The surface this nanobody covers is a largely hydrophobic patch of strands, bordered by helix, on a DUF4258 domain-containing protein from a Syntrophomonadaceae bacterium. Every structure and binding outcome here comes from computer prediction, not from measurement.

Target sequence: MDIVVSQHAIKRYRKRTFSFDQSDQEVEALLANVVQKGQILSRRPGDVWELKYRDSYVVVDIDIDSDKVTVITFLGDQVYRRWAKKKEIMPRYVPRKVAR

Starting nanobody: QVQLVESGGGSVQAGGSLRLSCVASGDTFSNLDFGWFRQAPGKEREGVAALIWLAGLTYYADSVKGRFTVSLDNAKNTVYLQMNSLKPEDTALYYCAARTVPNLQLLRPEQYDYWGQGTQVTVSA

In silico complex, binder last:
């Protein structure tokens, strides 16, 4: 799968980690690594998923037809997420989707 | 613990169809991801299709895309692989596999924890 990192996700990463000394390429690589190595935590409406790798949380769009994963946003690290208190942490129901 | 039993293999002519079944048993079935894998003689095991329960996603290897369909019957704890337009190159031992930790390494055998014994599919020219 091809991994694309949005400019919005890069901006959110910097804002929510206070990491302003990294290049766009360095941030892209960090966020792409969450896709490559991360665990799927939950599904959100609109065919987007929350992924976690270590202390990094992202929301991704997965386009199976184009074999592409887009990092839409960075939700924060565990410290930020605890502070923000999020409703999407606990998936209680995952609808079955049959093959595309 | 998860146990997987495949069935539905057999011999068909090229252009034919088969449906493989994988019956899963165990105490965590509803949260499992599933994958179909195959191994031809003298080749490495390769991913064919995956069904990611938590994400509601299906994914296919390029070599089978448009010909194979994975599906799930919750009431029967069964995963299916519908194989259409079969080719001699599809001849292999087919395995059902499962895992409890979902990730985007969809067709990597090392990411799957539970395996069936396999069912043979033979496609003659």
């Amino acid at each position: 799968m091809d991994i694309v990192v949005s400019q919005h996700a890069i901006k959110r990463y910097r804002k929510r980690t206070f990491s302003f000394d990294q290049s766009d390429q360095e941030v892209e690589a960090l966020l792409a690594n969450v896709v490559q190595k991360g665990q799927i935590l939950s599904r959100r409406p609109g065919d987007v998923w929350e992924l976690k790798y270590r202390d990094s949380y992202v929301v991704v769009d997965i386009d199976i037809d184009s074999d592409k994963v887009t990092v839409i946003t960075f939700l924060g690290d565990q410290v930020y997420r605890r502070w923000a208190k999020k409703k999407e942490i606990m998936p209680r129901y995952v609808p079955r989707k049959v093959a595309r | 613990q998860v146990q997987l039993v495949e069935s539905g293999g057999g011999s068909v002519q090229a252009g034919g169809s088969l449906r493989l079944s994988c019956v899963a048993s165990g105490d965590t079935f509803s949260n499992l991801d599933f994958g179909w894998f195959r191994q031809a003689p003298g080749k490495e095991r390769e991913g064919v299709a995956a069904l990611i329960w938590l994400a509601g996603l299906t994914y296919y290897a390029d070599s089978v895309k448009g010909r194979f369909t994975v599906s799930l019957d919750n009431a029967k704890n069964t995963v299916y692989l519908q194989m259409n337009s079969l080719k001699p190159e599809d001849t292999a031992l087919y395995y059902c596999a499962a895992r409890t930790v979902p990730n985007l390494q969809l067709l990597r055998p090392e990411q799957y924890d539970y395996w069936g014994q396999g069912t043979q599919v033979t496609v003659s020219a």

Residues are numbered sequentially along each chain, with no antibody scheme. At the start, the binder's CDR2 loop lies against the target's Ile40, Trp49, Met1 and Ile64, while CDR3 runs past Gln36, Gln39 and Ile40 and reaches Leu51, Ile62 and Val69. Each design mutates the best design so far and is compared with it.

Problem: What happens when the binder's Val101, in CDR3, changes to Ile?

Solution: Predicted binding is about the same. Both side chains rest against the target's Gln39, so the extra carbon finds no new partner. The binder's Leu57 picks up the target's Ile64, without evident benefit. The starting design stays.

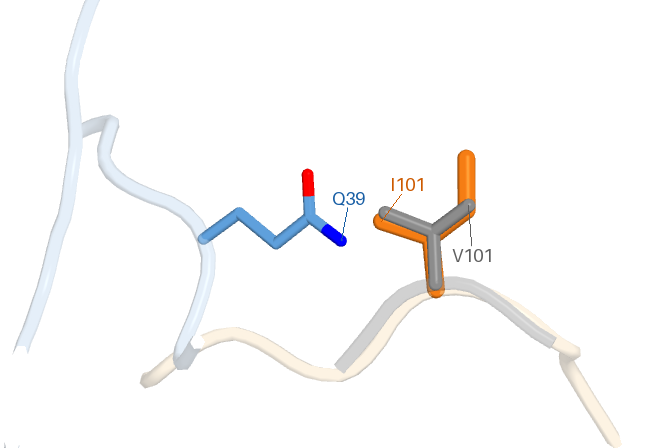
Val101 to Ile beside the target's Gln39, with the old side chain gray, the new one orange and target residues blue. Only one of the repeated predictions is pictured each time, with dashes for its possible hydrogen bonds; the discussion ignores those that don't recur across predictions.

Problem: How does the binder respond to Thr58 to Asp, in CDR2?

Solution: The model finds it about as likely to bind. Either residue only grazes the target's Ile64, which may be why a charge is tolerated. The binder's Leu57 gains Ile64, while Ala55 loses its contact with the target's Ile40 and its backbone hydrogen bond to Trp49. Thr58 remains.

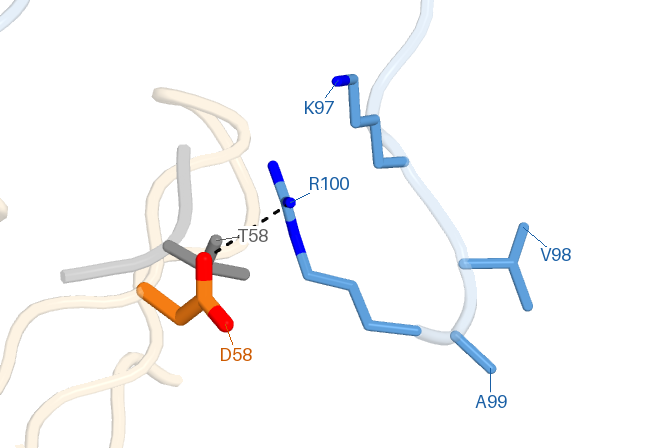
Thr58 to Asp, with the target's Lys97, Val98, Ala99 and Arg100.

Problem: What does Asn103 to Tyr do to the binder's CDR3?

Solution: It is predicted to weaken binding greatly. Asn103 only brushes the target's Gly38 and Ile40, yet with Tyr the binder cannot be placed reliably. The ring may be too bulky for this turn of the loop. Asn103 stays.

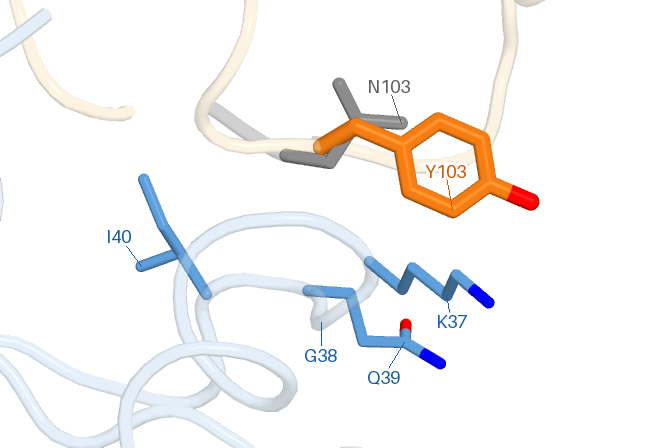
Asn103 to Tyr, with the target's Lys37, Gly38, Gln39 and Ile40.

Problem: Suppose the binder's Trp53, in CDR2, becomes Arg. What follows?

Solution: This is expected neither to help nor to hurt. Neither residue holds a consistent contact with the target, which probably lets so large a chemical change pass. The binder's Leu57 again gains the target's Ile64, and the mutation is set aside.

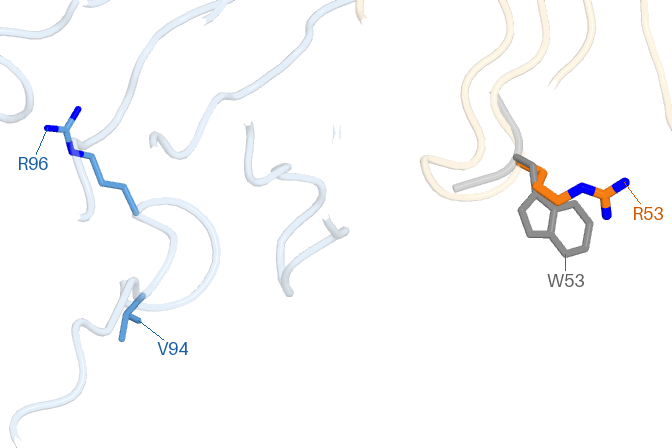
Trp53 to Arg, with the target's Val94 and Arg96.

Problem: How does the binder fare with both Leu57 to Gly in CDR2 and Val101 to Leu in CDR3?

Solution: It is far less likely to bind, by the model. Leu57 lay against the target's Trp49 and Val101 against Gln39, and now no dependable arrangement emerges. Gly removes a hydrophobic side chain and loosens the backbone, while Leu moves the branch point, but either could be responsible. Both are dropped.

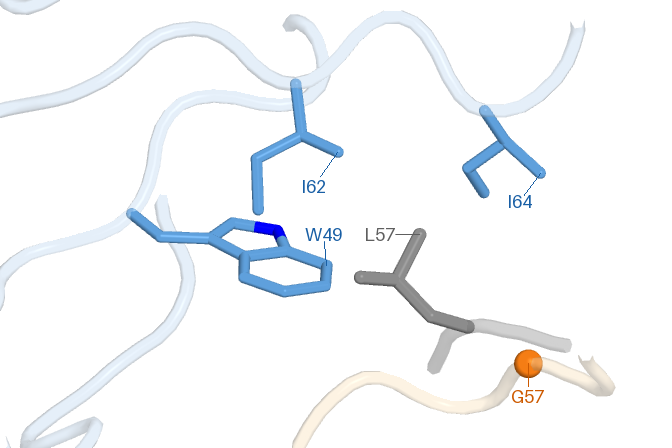
Leu57 to Gly, with the target's Trp49, Ile62 and Ile64.

Problem: What comes of Ala55 to Trp in the binder's CDR2?

Solution: Predicted binding hardly moves. Trp keeps Ala's contacts with the target's Ile40 and Trp49, adds Leu41, Ser42 and Arg43, and trades the backbone hydrogen bond to Trp49 for one to Arg43. The binder's Leu57 also gains the target's Ile64. Touching more residues, here partly polar ones, is evidently not enough, and Ala55 stays.

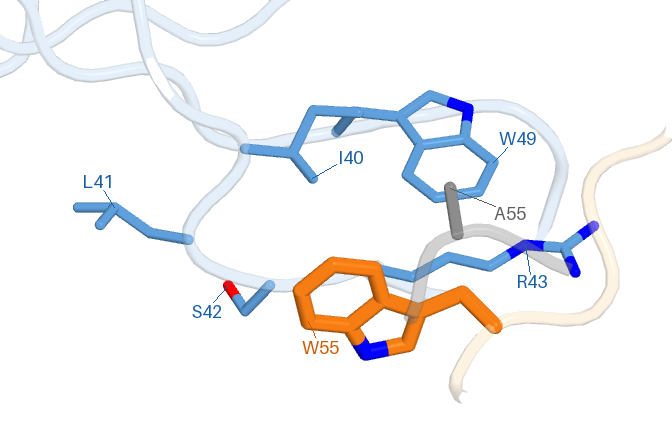
Ala55 to Trp, with the target's Ile40, Leu41, Ser42, Arg43 and Trp49.

Problem: What if the binder takes Ala55 to Met in CDR2 together with Gln111 to Phe in CDR3?

Solution: The pair is predicted to strengthen binding. Met55 keeps the target's Ile40 and Trp49 and reaches Ile62, though the backbone hydrogen bond goes; a flexible nonpolar chain plausibly suits these hydrophobic neighbors. Phe111 grazes the target's Gln36, where Gln111 had no lasting contact. The binder shifts, its Leu57 moving from the target's Trp49 to Ile64 and its Tyr59 leaving Met1. Neither mutation can be credited alone, and both enter the best design so far.

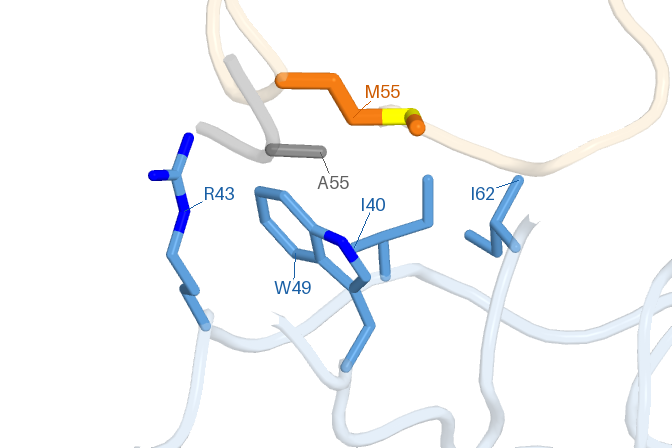
Ala55 to Met, with the target's Ile40, Arg43, Trp49 and Ile62.

Problem: What is the effect of Tyr59 to Asp in the binder's CDR2?

Solution: It is expected to hurt badly. Tyr59 lay on the target's Ile64 and hydrogen-bonded to Asp67. Asp does neither and puts a negative charge near Asp67, probably repelling it. The binder shifts, and its Leu54, Met55 and Leu104 lose the target's Ile40, Ile62 and Leu51, respectively. Tyr59 is retained.

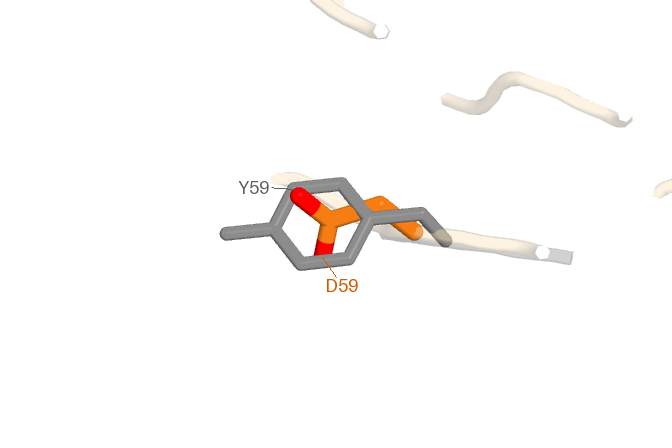
Tyr59 to Asp, with the old binder laid onto the new pose and no target residue near enough to draw.

Problem: What happens if the binder's Pro102, in CDR3, becomes Leu?

Solution: Predicted binding is much weaker. Like Pro, Leu rests on the target's Ile40 and shares a backbone-to-backbone hydrogen bond with it. Elsewhere, the binder's Leu54 loses Ile40 and Tyr59 regains the target's Met1. These small changes hardly explain the drop; perhaps proline's rigid ring holds the loop in shape. Pro102 stays.

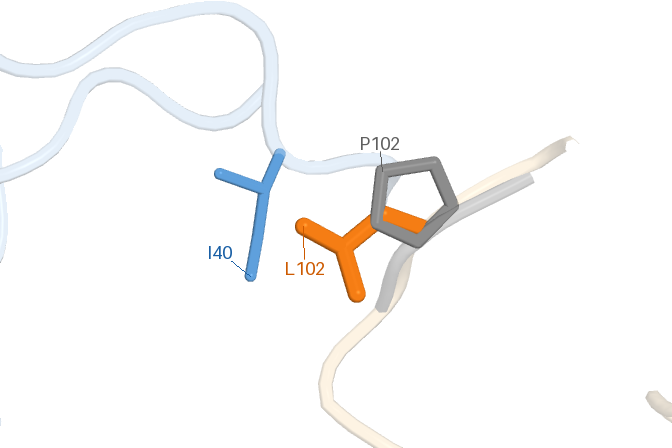
Pro102 to Leu beside the target's Ile40.

Problem: How does Phe111 to Leu, in CDR3, affect the binder?

Solution: The model makes it much less likely to bind. Only a glancing contact with the target's Gln36 disappears, too little to account for the result. The aromatic ring may support CDR3 itself. Phe111 is kept.

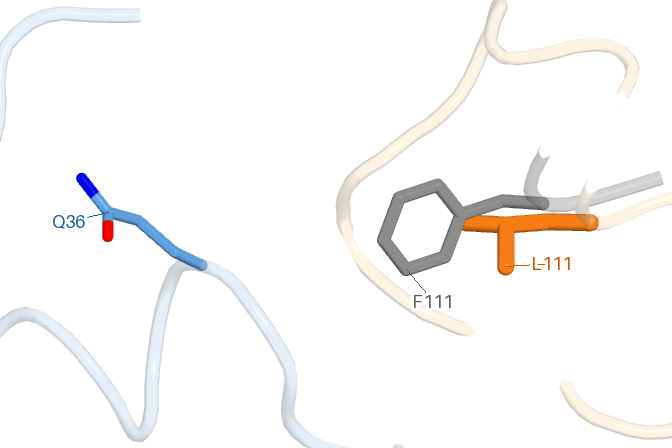
Phe111 to Leu, with the target's Gln36.

Problem: What does Leu106 to Phe do in the binder's CDR3?

Solution: It is expected to help. Leu106 only skimmed the target's Met1, whereas Phe settles against Ile64. The larger ring seems to extend hydrophobic coverage enough to outweigh the binder's Met55 losing the target's Ile62. This becomes the best design so far.

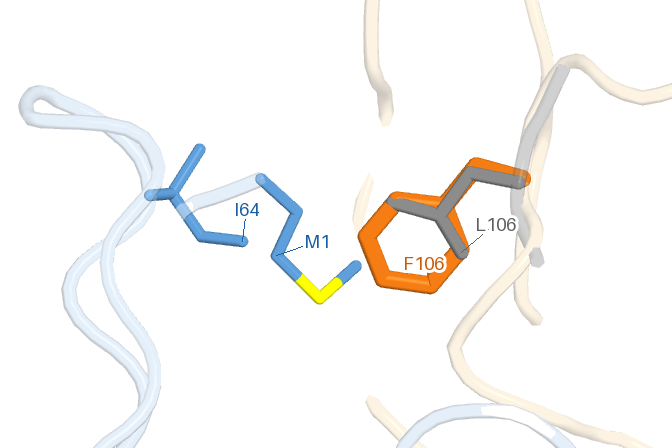
Leu106 to Phe, with the target's Met1 and Ile64.

Problem: What follows from Gln105 to Val in the binder's CDR3?

Solution: Binding is predicted to weaken sharply. Gln105 hydrogen-bonds to the backbone of the target's Gln36. Val touches that residue, but its side chain cannot form the bond, which is the likely cost. A new contact between the binder's Leu54 and the target's Trp49 does not compensate, and Gln105 stays.

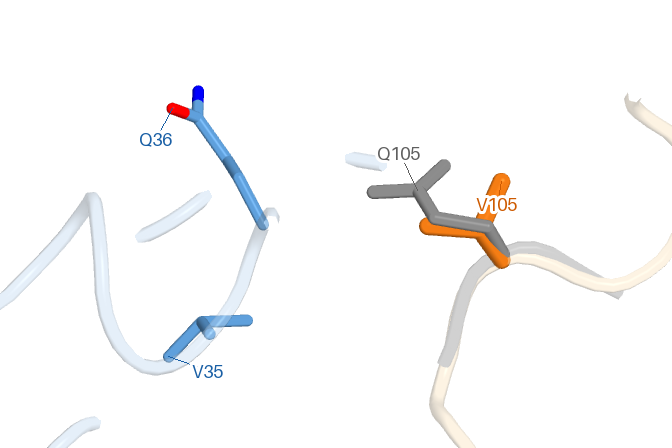
Gln105 to Val, with the target's Val35 and Gln36.

Problem: How does the binder fare with Asn103 to Asp, in CDR3?

Solution: Far weaker binding is predicted. Both residues lightly touch the target's Gly38 and Ile40, so the contacts offer no explanation. Since Tyr also fared poorly, the loop may depend on Asn's particular combination of small size and neutral hydrogen bonding. Asn103 remains.

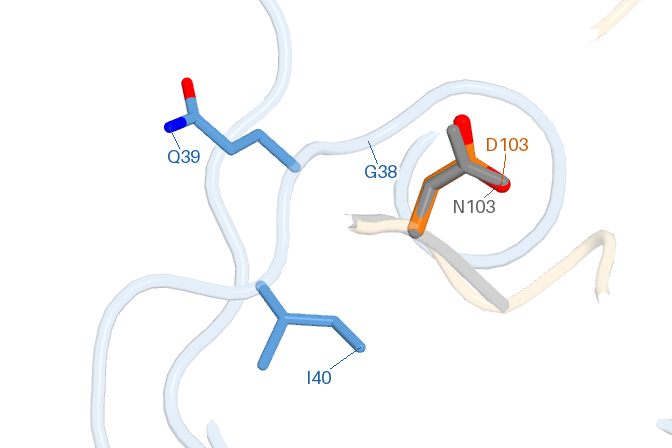
Asn103 to Asp, with the target's Gly38, Gln39 and Ile40.

Problem: What if the binder's Leu104, in CDR3, changes to His?

Solution: The design is far less likely to bind, by the model. Leu104 nestles among the target's Ile40, Leu51, Ile62 and Val69, and with His no trustworthy placement is found. This all-hydrophobic pocket presumably offers a polar ring no partners. Leu104 is retained.

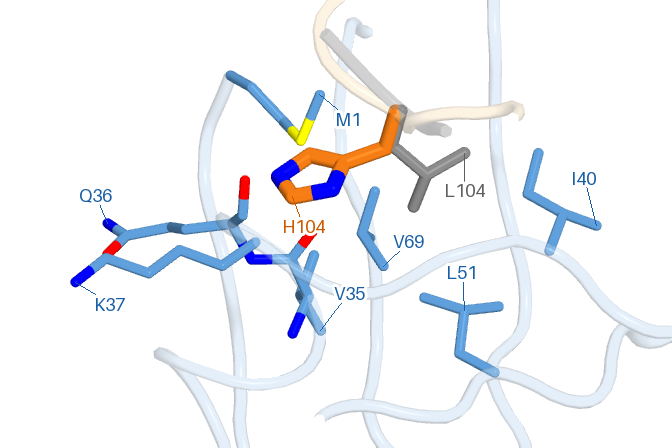
Leu104 to His laid onto the earlier pose, with target residues including Ile40, Leu51 and Val69.

Problem: What results from combining the binder's Met55 to Ala in CDR2 with Val101 to Thr in CDR3?

Solution: Predicted binding is weaker. Ala55 keeps the target's Trp49 but loses Ile40, while Thr101 meets Gln39 just as Val did. The binder's Leu57 swings from the target's Ile64 back to Trp49. Lost hydrophobic contact is a plausible cause, though the added hydroxyl may also matter. Neither mutation is kept.

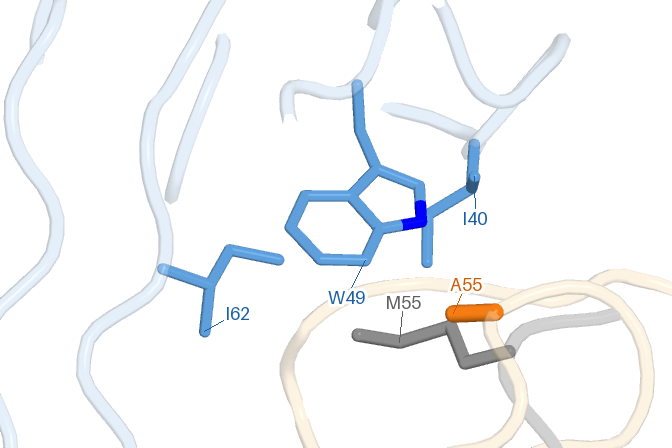
Met55 to Ala, with the target's Ile40, Trp49 and Ile62.

Problem: What is the effect of Leu104 to Arg in the binder's CDR3?

Solution: It is expected to hurt severely. Where Leu fitted among the target's Ile40, Leu51, Ile62 and Val69, Arg leaves the binder with no reliable position. Burying a long, charged chain there is probably costly, consistent with the result for His. Leu104 stays.

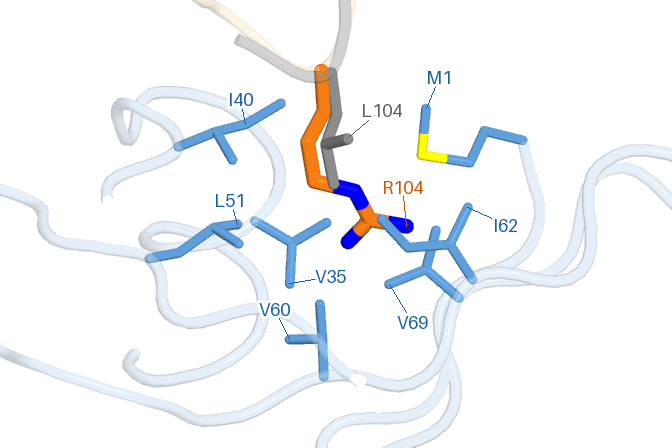
Leu104 to Arg laid onto the earlier pose, with target residues including Ile40, Leu51, Ile62 and Val69.

Problem: What comes of Leu54 to Ile in the binder's CDR2?

Solution: The design is more likely to bind, by the model. Both residues lie against the target's Ile40, and the binder's Tyr59 actually loses its hydrogen bond to the target's Asp67, so the contacts do not explain the gain. Ile branches nearer the backbone and may fit more snugly or steady the loop. The mutation is carried forward.

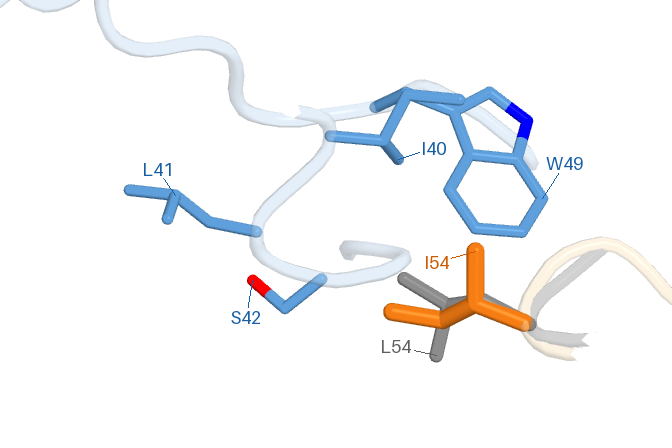
Leu54 to Ile, with the target's Ile40, Leu41, Ser42 and Trp49.

That design is the best overall, combining Leu54 to Ile, Ala55 to Met, Leu106 to Phe and Gln111 to Phe. Its interface is modelled with confidence, and its predicted binding is far stronger than the starting nanobody's.

Final nanobody: QVQLVESGGGSVQAGGSLRLSCVASGDTFSNLDFGWFRQAPGKEREGVAALIWIMGLTYYADSVKGRFTVSLDNAKNTVYLQMNSLKPEDTALYYCAARTVPNLQFLRPEFYDYWGQGTQVTVSA

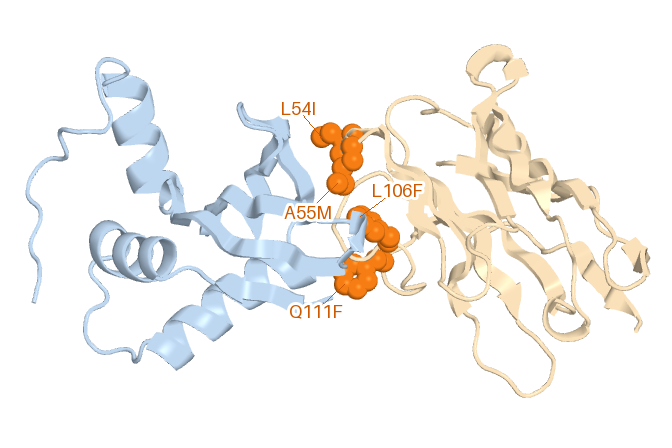
The whole final complex, with the target pale blue, the binder pale orange and side chains that differ from the start as orange spheres.

What does this target want from a binder? The predictions favor well-fitted hydrophobic side chains. The binder's Leu104 fills the pocket formed by the target's Ile40, Leu51, Ile62 and Val69. Binder Ile54 covers the target's Ile40, Met55 spans Ile40, Trp49 and Ile62, and binder Leu57, Tyr59 and Phe106 gather around the target's Ile64, while Val101 rests on the target's Gln39.

The predictions also favor two hydrogen bonds to the target's backbone, from the binder's Pro102 backbone to Ile40 and from its Gln105 to Gln36. Binder Asn103 and Phe111 appear worth keeping despite their slight contact. They disfavor polar or charged residues at binder position 104, an acid at 59 near the target's Asp67, a ring or an acid at 103, and giving up the proline at 102 or the amide at 105.